# Reshaping a nanobody against an Asp23/Gls24 family protein

The surface this nanobody covers combines a stretch of β-strand with neighbouring helical turns and loops, and it mixes acidic side chains with hydrophobic ones. It belongs to an Asp23/Gls24 family envelope stress response protein from a Chloroflexota bacterium. All structures and outcomes here are computed predictions, and real binding may differ.

Target sequence: MNESQTIEVQTEFDVFMARMQVRKLARAVGFDITNQARIALATSSLARALRLGETYHGYVNIDCLGDGSRSGMRVACKAIQVNDFEVGARTFTDVKWLVDELTIEELPTNDLQVTVVKRIA

Starting nanobody: QVQLVESGGGLVQAGGSLRLSCAASGLTFSEYNIGWFRQAPGKEREFVAAIKRNGRTRYADSVKGRFTISRDNSKNTQYLQMNSLKPEDTAVYYCAAKRYRRTVVGEIEEYWGQGTQVTVSS

Predicted complex (target, then binder):
Amino acid sequence: MNESQTIEVQTEFDVFMARMQVRKLARAVGFDITNQARIALATSSLARALRLGETYHGYVNIDCLGDGSRSGMRVACKAIQVNDFEVGARTFTDVKWLVDELTIEELPTNDLQVTVVKRIA
Amino acid sequence: QVQLVESGGGLVQAGGSLRLSCAASGLTFSEYNIGWFRQAPGKEREFVAAIKRNGRTRYADSVKGRFTISRDNSKNTQYLQMNSLKPEDTAVYYCAAKRYRRTVVGEIEEYWGQGTQVTVSS
């Protein structure tokens, strides 16, 4: 991976654009059609679970992972100033079946970040 | 085994005060974000107050300025101080604790108490 992209999410349209960009980059790094759809669905599902573009503003950060021993993608969805009790646990559980890794991090600034990783091969 | 137990509810006249307590066993409150919710008959459960691990607080607009959430980590107990109570505050009050686990599995822990009744008469 030689680049990353950051998409600011203020509206539900921004979530749609982030999903589309994830799918585009997933194709470019070599994911098959099924896994392109999976990482794209995971992205929009995370954004909705965090209520990005609805209640909260935030960012989707997309990294294409290197071509060496672990090619793939990392997508991090960050919601700013989240009320923790508005975020549903079952939504994150469902997403983990689409990806290889899912981590959840509460940042000191009351932001909540959920990161997924999917690898090729 | 995690258990949250609320206490301190009861009947109070409008304008009065109550202090709810929530004692925890099986978890350490300082590791969790803590909250209070309430549910009036025939209505959905609604957010009342929260205090994060870092000490930041949030309140529903309807209780802001009247209610104060706090915790005493040495007693593993959280509190909701309710002042200037109104009949609209009548509900069952629930405490909750929530934590995001930093693992590659990405788990969320969420626990709820059984509730304590608060009734505010005019």

Residues are numbered sequentially along each chain, without an antibody numbering scheme. In the starting model, binder F37, A96 and K98 gather around target F85, and binder K52 forms salt bridges with target D84 and E106. From CDR3, Y100 lies against target D84, I104, E106 and L112, while V104 and G106 hydrogen-bond to the backbone of target L102. This design is the first running best.

## 1. R58N

With R58N in CDR2, the design ranks about level with the start. The arginine rests against target N83, whereas the shorter asparagine finds no steady partner. Elsewhere, binder K52 loses its salt bridge to target E106, and binder N33 gains contact with target D84. These changes appear either minor or offsetting, and R58 stays.

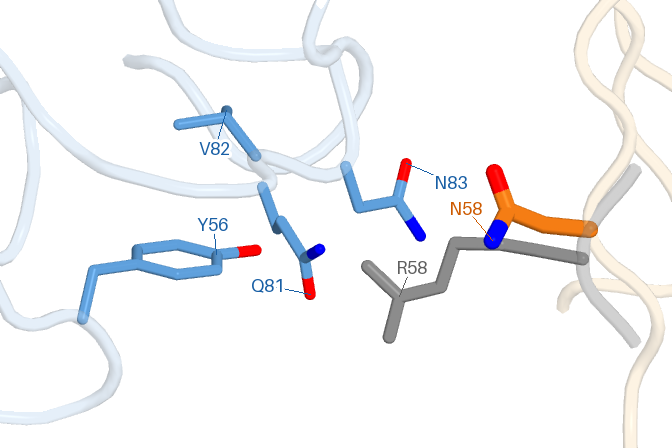
R58N beside target Y56, Q81, V82 and N83, with the old side chain in gray, the new one in orange and target residues in blue. Dashes in these pictures mark polar contacts in a single prediction; the text goes by what most predictions agree on, which may be fewer bonds.

## 2. E107N

The CDR3 replacement E107N leaves the ranking essentially unchanged. Glutamate only grazes target I104, and asparagine brushes T93, K96 and I104 just as lightly. With neither side chain firmly engaged, the charge seems to matter little. The starting design remains the running best.

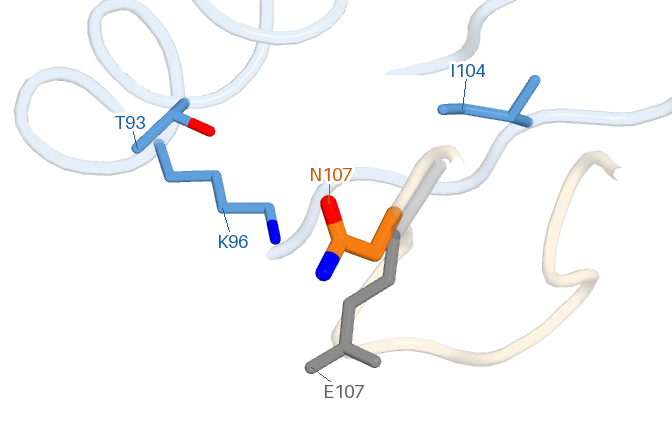
E107N with target T93, K96 and I104.

## 3. T103V

T103V makes neither a better nor a poorer predicted binder. The threonine sits at the fringe of target L102 and T103, and valine, which has a methyl in place of the hydroxyl, makes no lasting contact. The added hydrophobic surface apparently has nothing to cover, and the replacement is dropped.

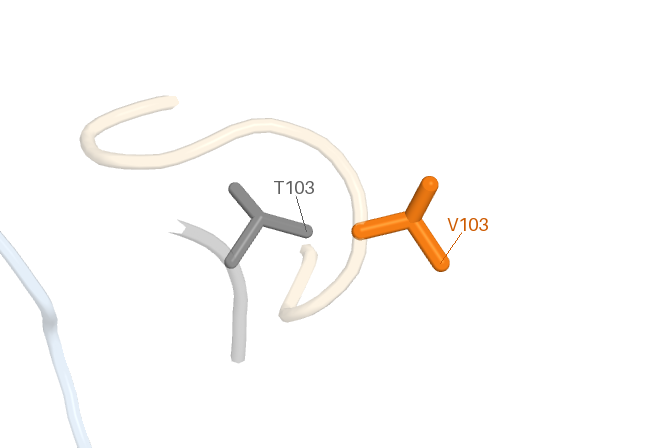
T103V, with no target residue close enough to be drawn.

## 4. V104L

The V104L variant ranks higher. Both valine and leucine bond through their backbone to the backbone of target L102, but now the neighbouring binder residue, V105, does so too. The gain may therefore come from how this part of CDR3 settles along the target strand, an example of a side chain influencing main-chain contacts. This variant becomes the running best.

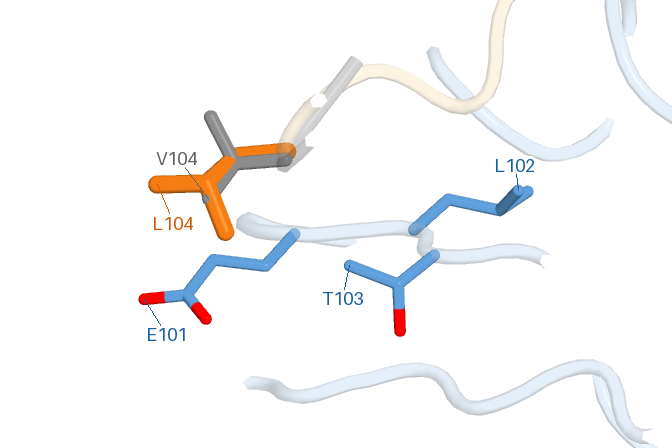
V104L alongside target E101, L102 and T103.

## 5. A96V

Adding A96V gives a predicted binder on a par with the running best. Valine touches target F85, as alanine does, and binder N33 and F47 also come against that ring, while binder K98 stops leaning on target D84. The larger side chain fits but brings no clear benefit by itself, so it is not kept.

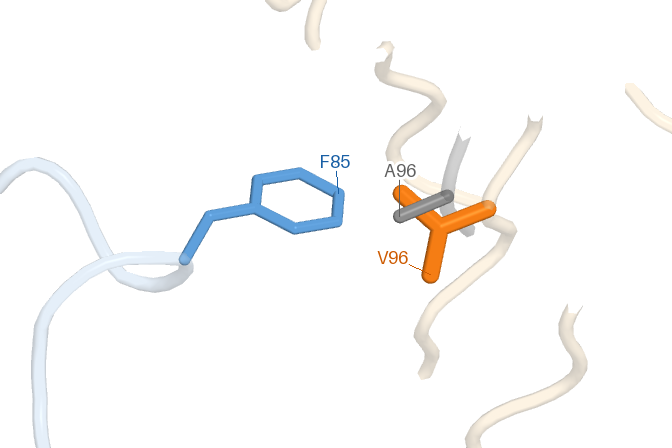
A96V next to target F85.

## 6. N33R/G35A/A96V/Y100W

Together, N33R/G35A/A96V/Y100W make a far poorer predicted binder. The variant cannot be placed reliably on the target, so its contacts are unknown. In the running best, N33 hydrogen-bonds to target D84 and E106, G35 and A96 lie by target F85, and Y100 covers target D84, I104, E106 and L112.

Every replacement adds bulk, which makes crowding a plausible cause. A96V is tolerated alone, but the effects of the others cannot be separated. The set is discarded.

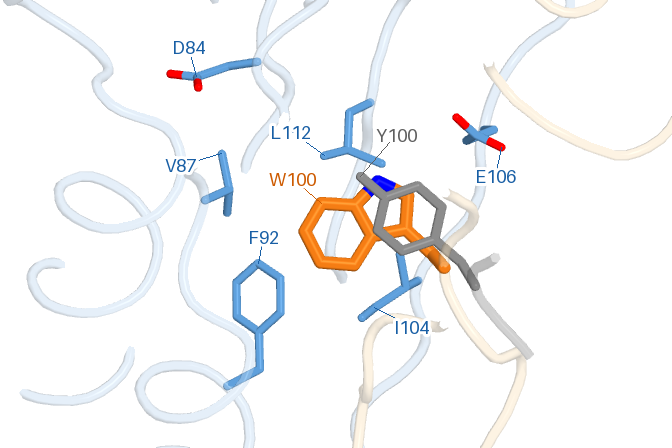
Y100W with target D84, V87, F92, I104, E106 and L112.

## 7. A50Y/A96V/Y100F/V105K

The combination A50Y/A96V/Y100F/V105K is a far better predicted binder. Without the tyrosine hydroxyl, F100 gives up a hydrogen bond to target D84, yet it keeps the same packing partners and adds target V87. A plain aromatic ring may better suit the hydrophobic patch formed by target V87, I104 and L112.

Y50 and V96 offer target F85 more surface than the alanines they replace. Binder N33 and F47 join them there, and binder F37 reaches target E86. K105 keeps the backbone pairing with target L102 and adds a hydrogen bond from its backbone to target K96.

Binder N33 and K98 also lose hydrogen bonds to target D84, so improved packing seems to outweigh some lost polar contacts. No single replacement can take the credit, and all four pass into the new running best.

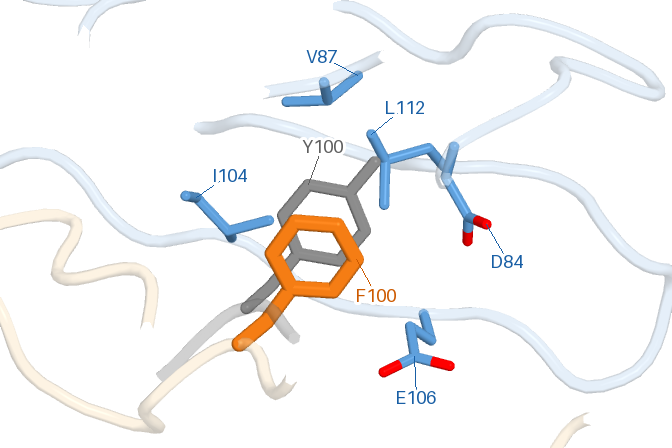
Y100F among target D84, V87, I104, E106 and L112.

## 8. I34T

I34T in CDR1 has no appreciable effect on rank. Isoleucine and threonine each make only glancing contact with target F85, which suggests that this side chain contributes little to the interface. The running best keeps I34.

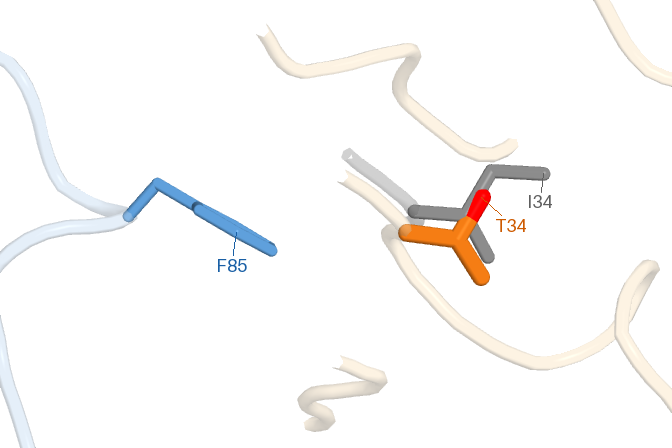
I34T near target F85.

## 9. F100Y/L104V/G106E

With F100Y/L104V/G106E, the design ranks far lower. Y100 recovers the hydrogen bond to target D84 but no longer packs against D84, V87 or L112. V104 keeps the contacts that leucine makes with target E101 and L102. The backbone of G106 bonds to target K96 and L102, whereas E106 of the binder holds no steady contact, and its neighbour K105 also loses its bond to target L102.

Glycine can adopt conformations and close approaches that other residues cannot, so a side chain here may pull CDR3 off the strand. The two reversions may also contribute, and none of the three replacements is retained.

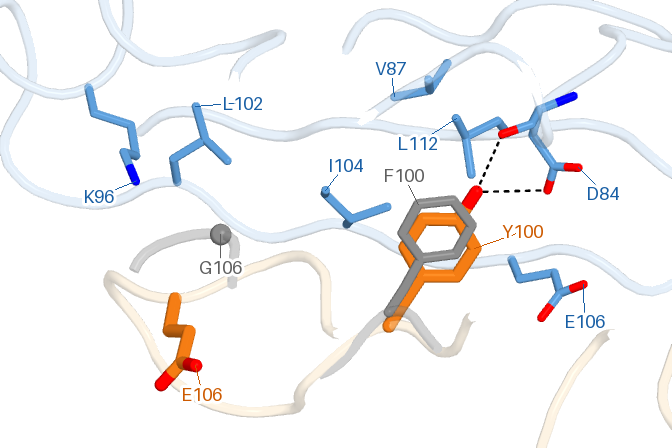
F100Y and G106E with target D84, V87, K96, L102, I104, E106 and L112.

## 10. I34V/R56Y/L104T

I34V/R56Y/L104T yields a better predicted binder. V34 remains marginal to target F85, and T104 preserves both the contact with target E101 and the backbone bond to L102. Y56 lies against target N110 without the hydrogen bond that arginine makes there.

The new bonds appear at unchanged positions, from binder N54 to target N110 and from binder Y50 to target D84. A small resettling of CDR2 could explain the gain, although the contacts do not show which replacement causes it. The variant becomes the running best.

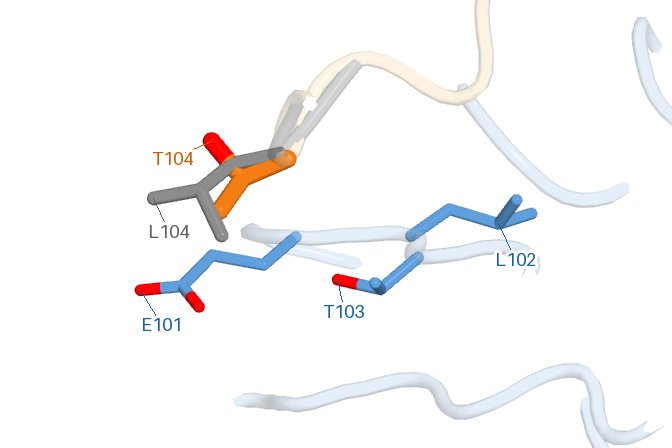
L104T alongside target E101, L102 and T103.

## 11. Y50W/R58K/F100H

The Y50W/R58K/F100H variant ranks far below the running best. W50 still bonds to target D84 and touches F85. K58 moves to target F85, giving up the arginine's contact with N83 and its hydrogen bonds to the backbone of Q81 and V82. Of the broad patch that F100 covers, H100 retains only target I104.

The smaller, more polar histidine is probably a poor match for that surface, though the losses at position 58 may matter as well. The running best is unchanged.

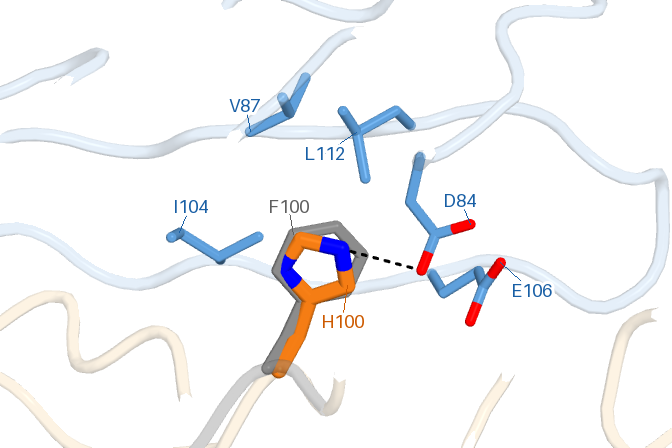
F100H among target D84, V87, I104, E106 and L112.

## 12. Y56N/T104Q/G106F

Y56N/T104Q/G106F produces a much poorer predicted binder. N56 scarcely reaches target N110, and Q104 loses its hold on target E101 and L102. F106 rests against target L102 but lacks the glycine's backbone bonds to K96 and L102. Binder Y50 and N54 lose their hydrogen bonds too, and a salt bridge gained between binder R102 and target E105 does not compensate.

As in variant 9, replacing G106 coincides with disrupted strand pairing. Because one substitute is charged and the other aromatic, the loss of glycine itself is a likely factor, though neither is tested alone. The variant is set aside.

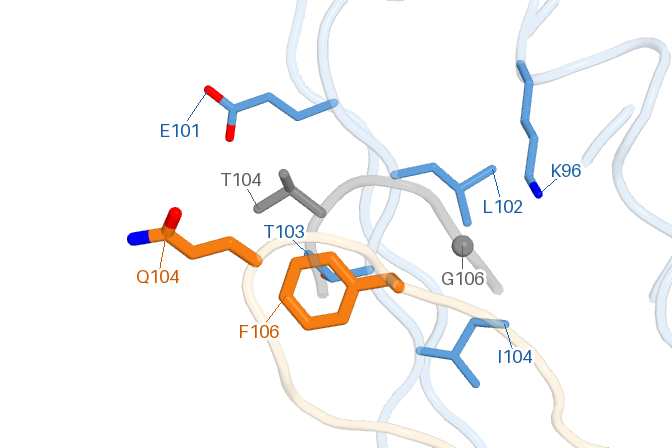
G106F and T104Q with target K96, E101, L102, T103 and I104.

## 13. G35I

On its own, G35I ranks far lower, and no dependable model of the complex emerges. The glycine lies just within reach of target F85, so a branched side chain probably takes space needed by that ring or by the binder residues around it. This also fits variant 6, which contains G35A. A residue with almost no contact can thus matter greatly, and G35 is retained.

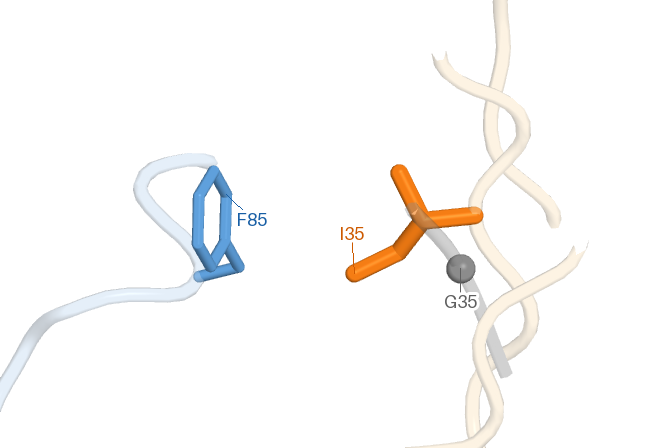
G35I next to target F85.

## 14. N33F/Y50F/Y56L/T104S

The replacements N33F/Y50F/Y56L/T104S give a far poorer predicted binder. Its position on the target is uncertain, so only the old contacts offer clues. Phenylalanine cannot reproduce the side-chain hydrogen bonding of N33 or Y50, which bond to target E106 and D84 respectively, and at position 33 it may also crowd target F85. Y56L and T104S reduce the surface available to target N110 and E101. Any of these could contribute, and none is carried forward.

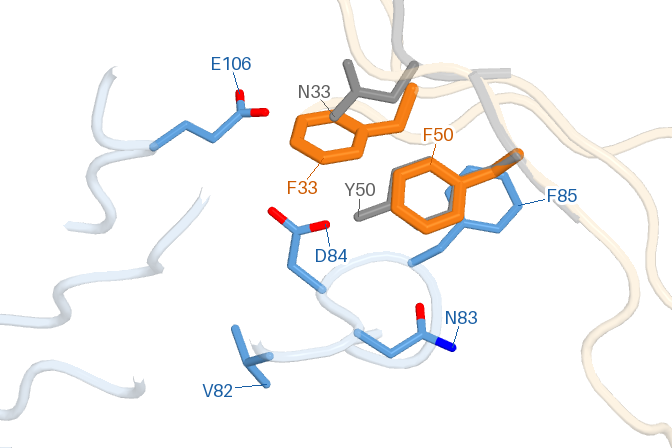
Y50F and N33F, with the variant laid onto the earlier design's pose, beside target V82, N83, D84, F85 and E106.

## 15. V34I/Y50A/K105I

V34I/Y50A/K105I ranks lower than the running best. Position 34 stays peripheral, and I105 keeps the lysine's backbone bonds to target K96 and L102. A50 still touches target F85 but loses the hydrogen bond to D84, while binder F37 loses contact with target E86. Removal of the tyrosine is the likeliest cause, although it is not isolated. The variant is not adopted.

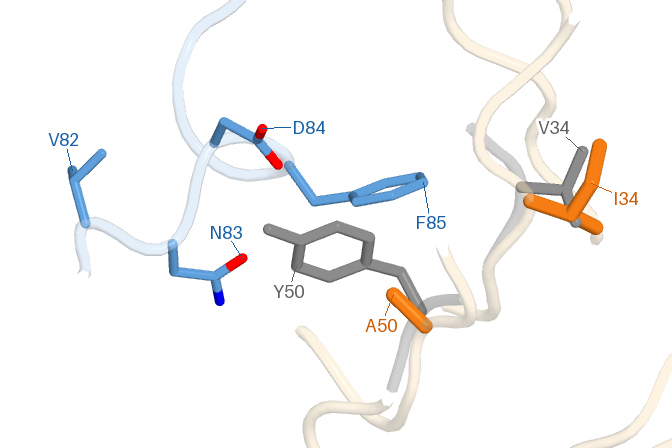
Y50A and V34I with target V82, N83, D84 and F85.

## The resulting design and what the target favors

The best design overall is variant 10, a far better predicted binder than the start, with a confidently modelled interface. It carries I34V/A50Y/R56Y/A96V/Y100F/V104T/V105K.

Final sequence: QVQLVESGGGLVQAGGSLRLSCAASGLTFSEYNVGWFRQAPGKEREFVAYIKRNGYTRYADSVKGRFTISRDNSKNTQYLQMNSLKPEDTAVYYCVAKRFRRTTKGEIEEYWGQGTQVTVSS

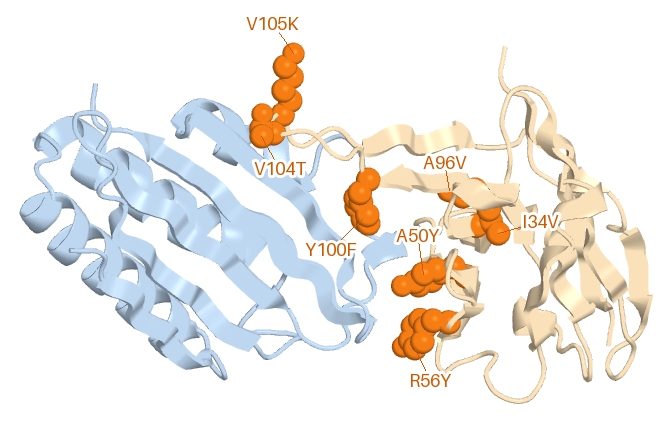
The whole final complex, with the target in pale blue, the binder in pale orange and side chains that differ from the start as orange spheres.

The predictions favor a binder that encloses target F85 with aromatic and aliphatic surface from F37, F47, Y50, V96 and K98, while glycine at position 35 leaves room. They also favor phenylalanine at binder position 100, spread over target V87, I104 and L112, with binder I108 covering target A89 and F92 nearby. Variants that put tryptophan or histidine at position 100, or restore tyrosine, rank far lower, always alongside other replacements.

Along the target strand, the favored arrangement is backbone pairing between binder positions 104 to 106 and target L102, with leucine or threonine at 104 and glycine at 106. Polar groups complete the modelled interface: binder N33, Y50 and K52 meet target D84 and E106, and binder N54 and Y56 meet target N110.

The single replacements tried at binder positions 34, 58, 103 and 107 make little predicted difference. The clearest thing to avoid is bulk at position 35. The combined variants also argue against large residues at 33, a side chain at 106 and loss of the tyrosine at 50.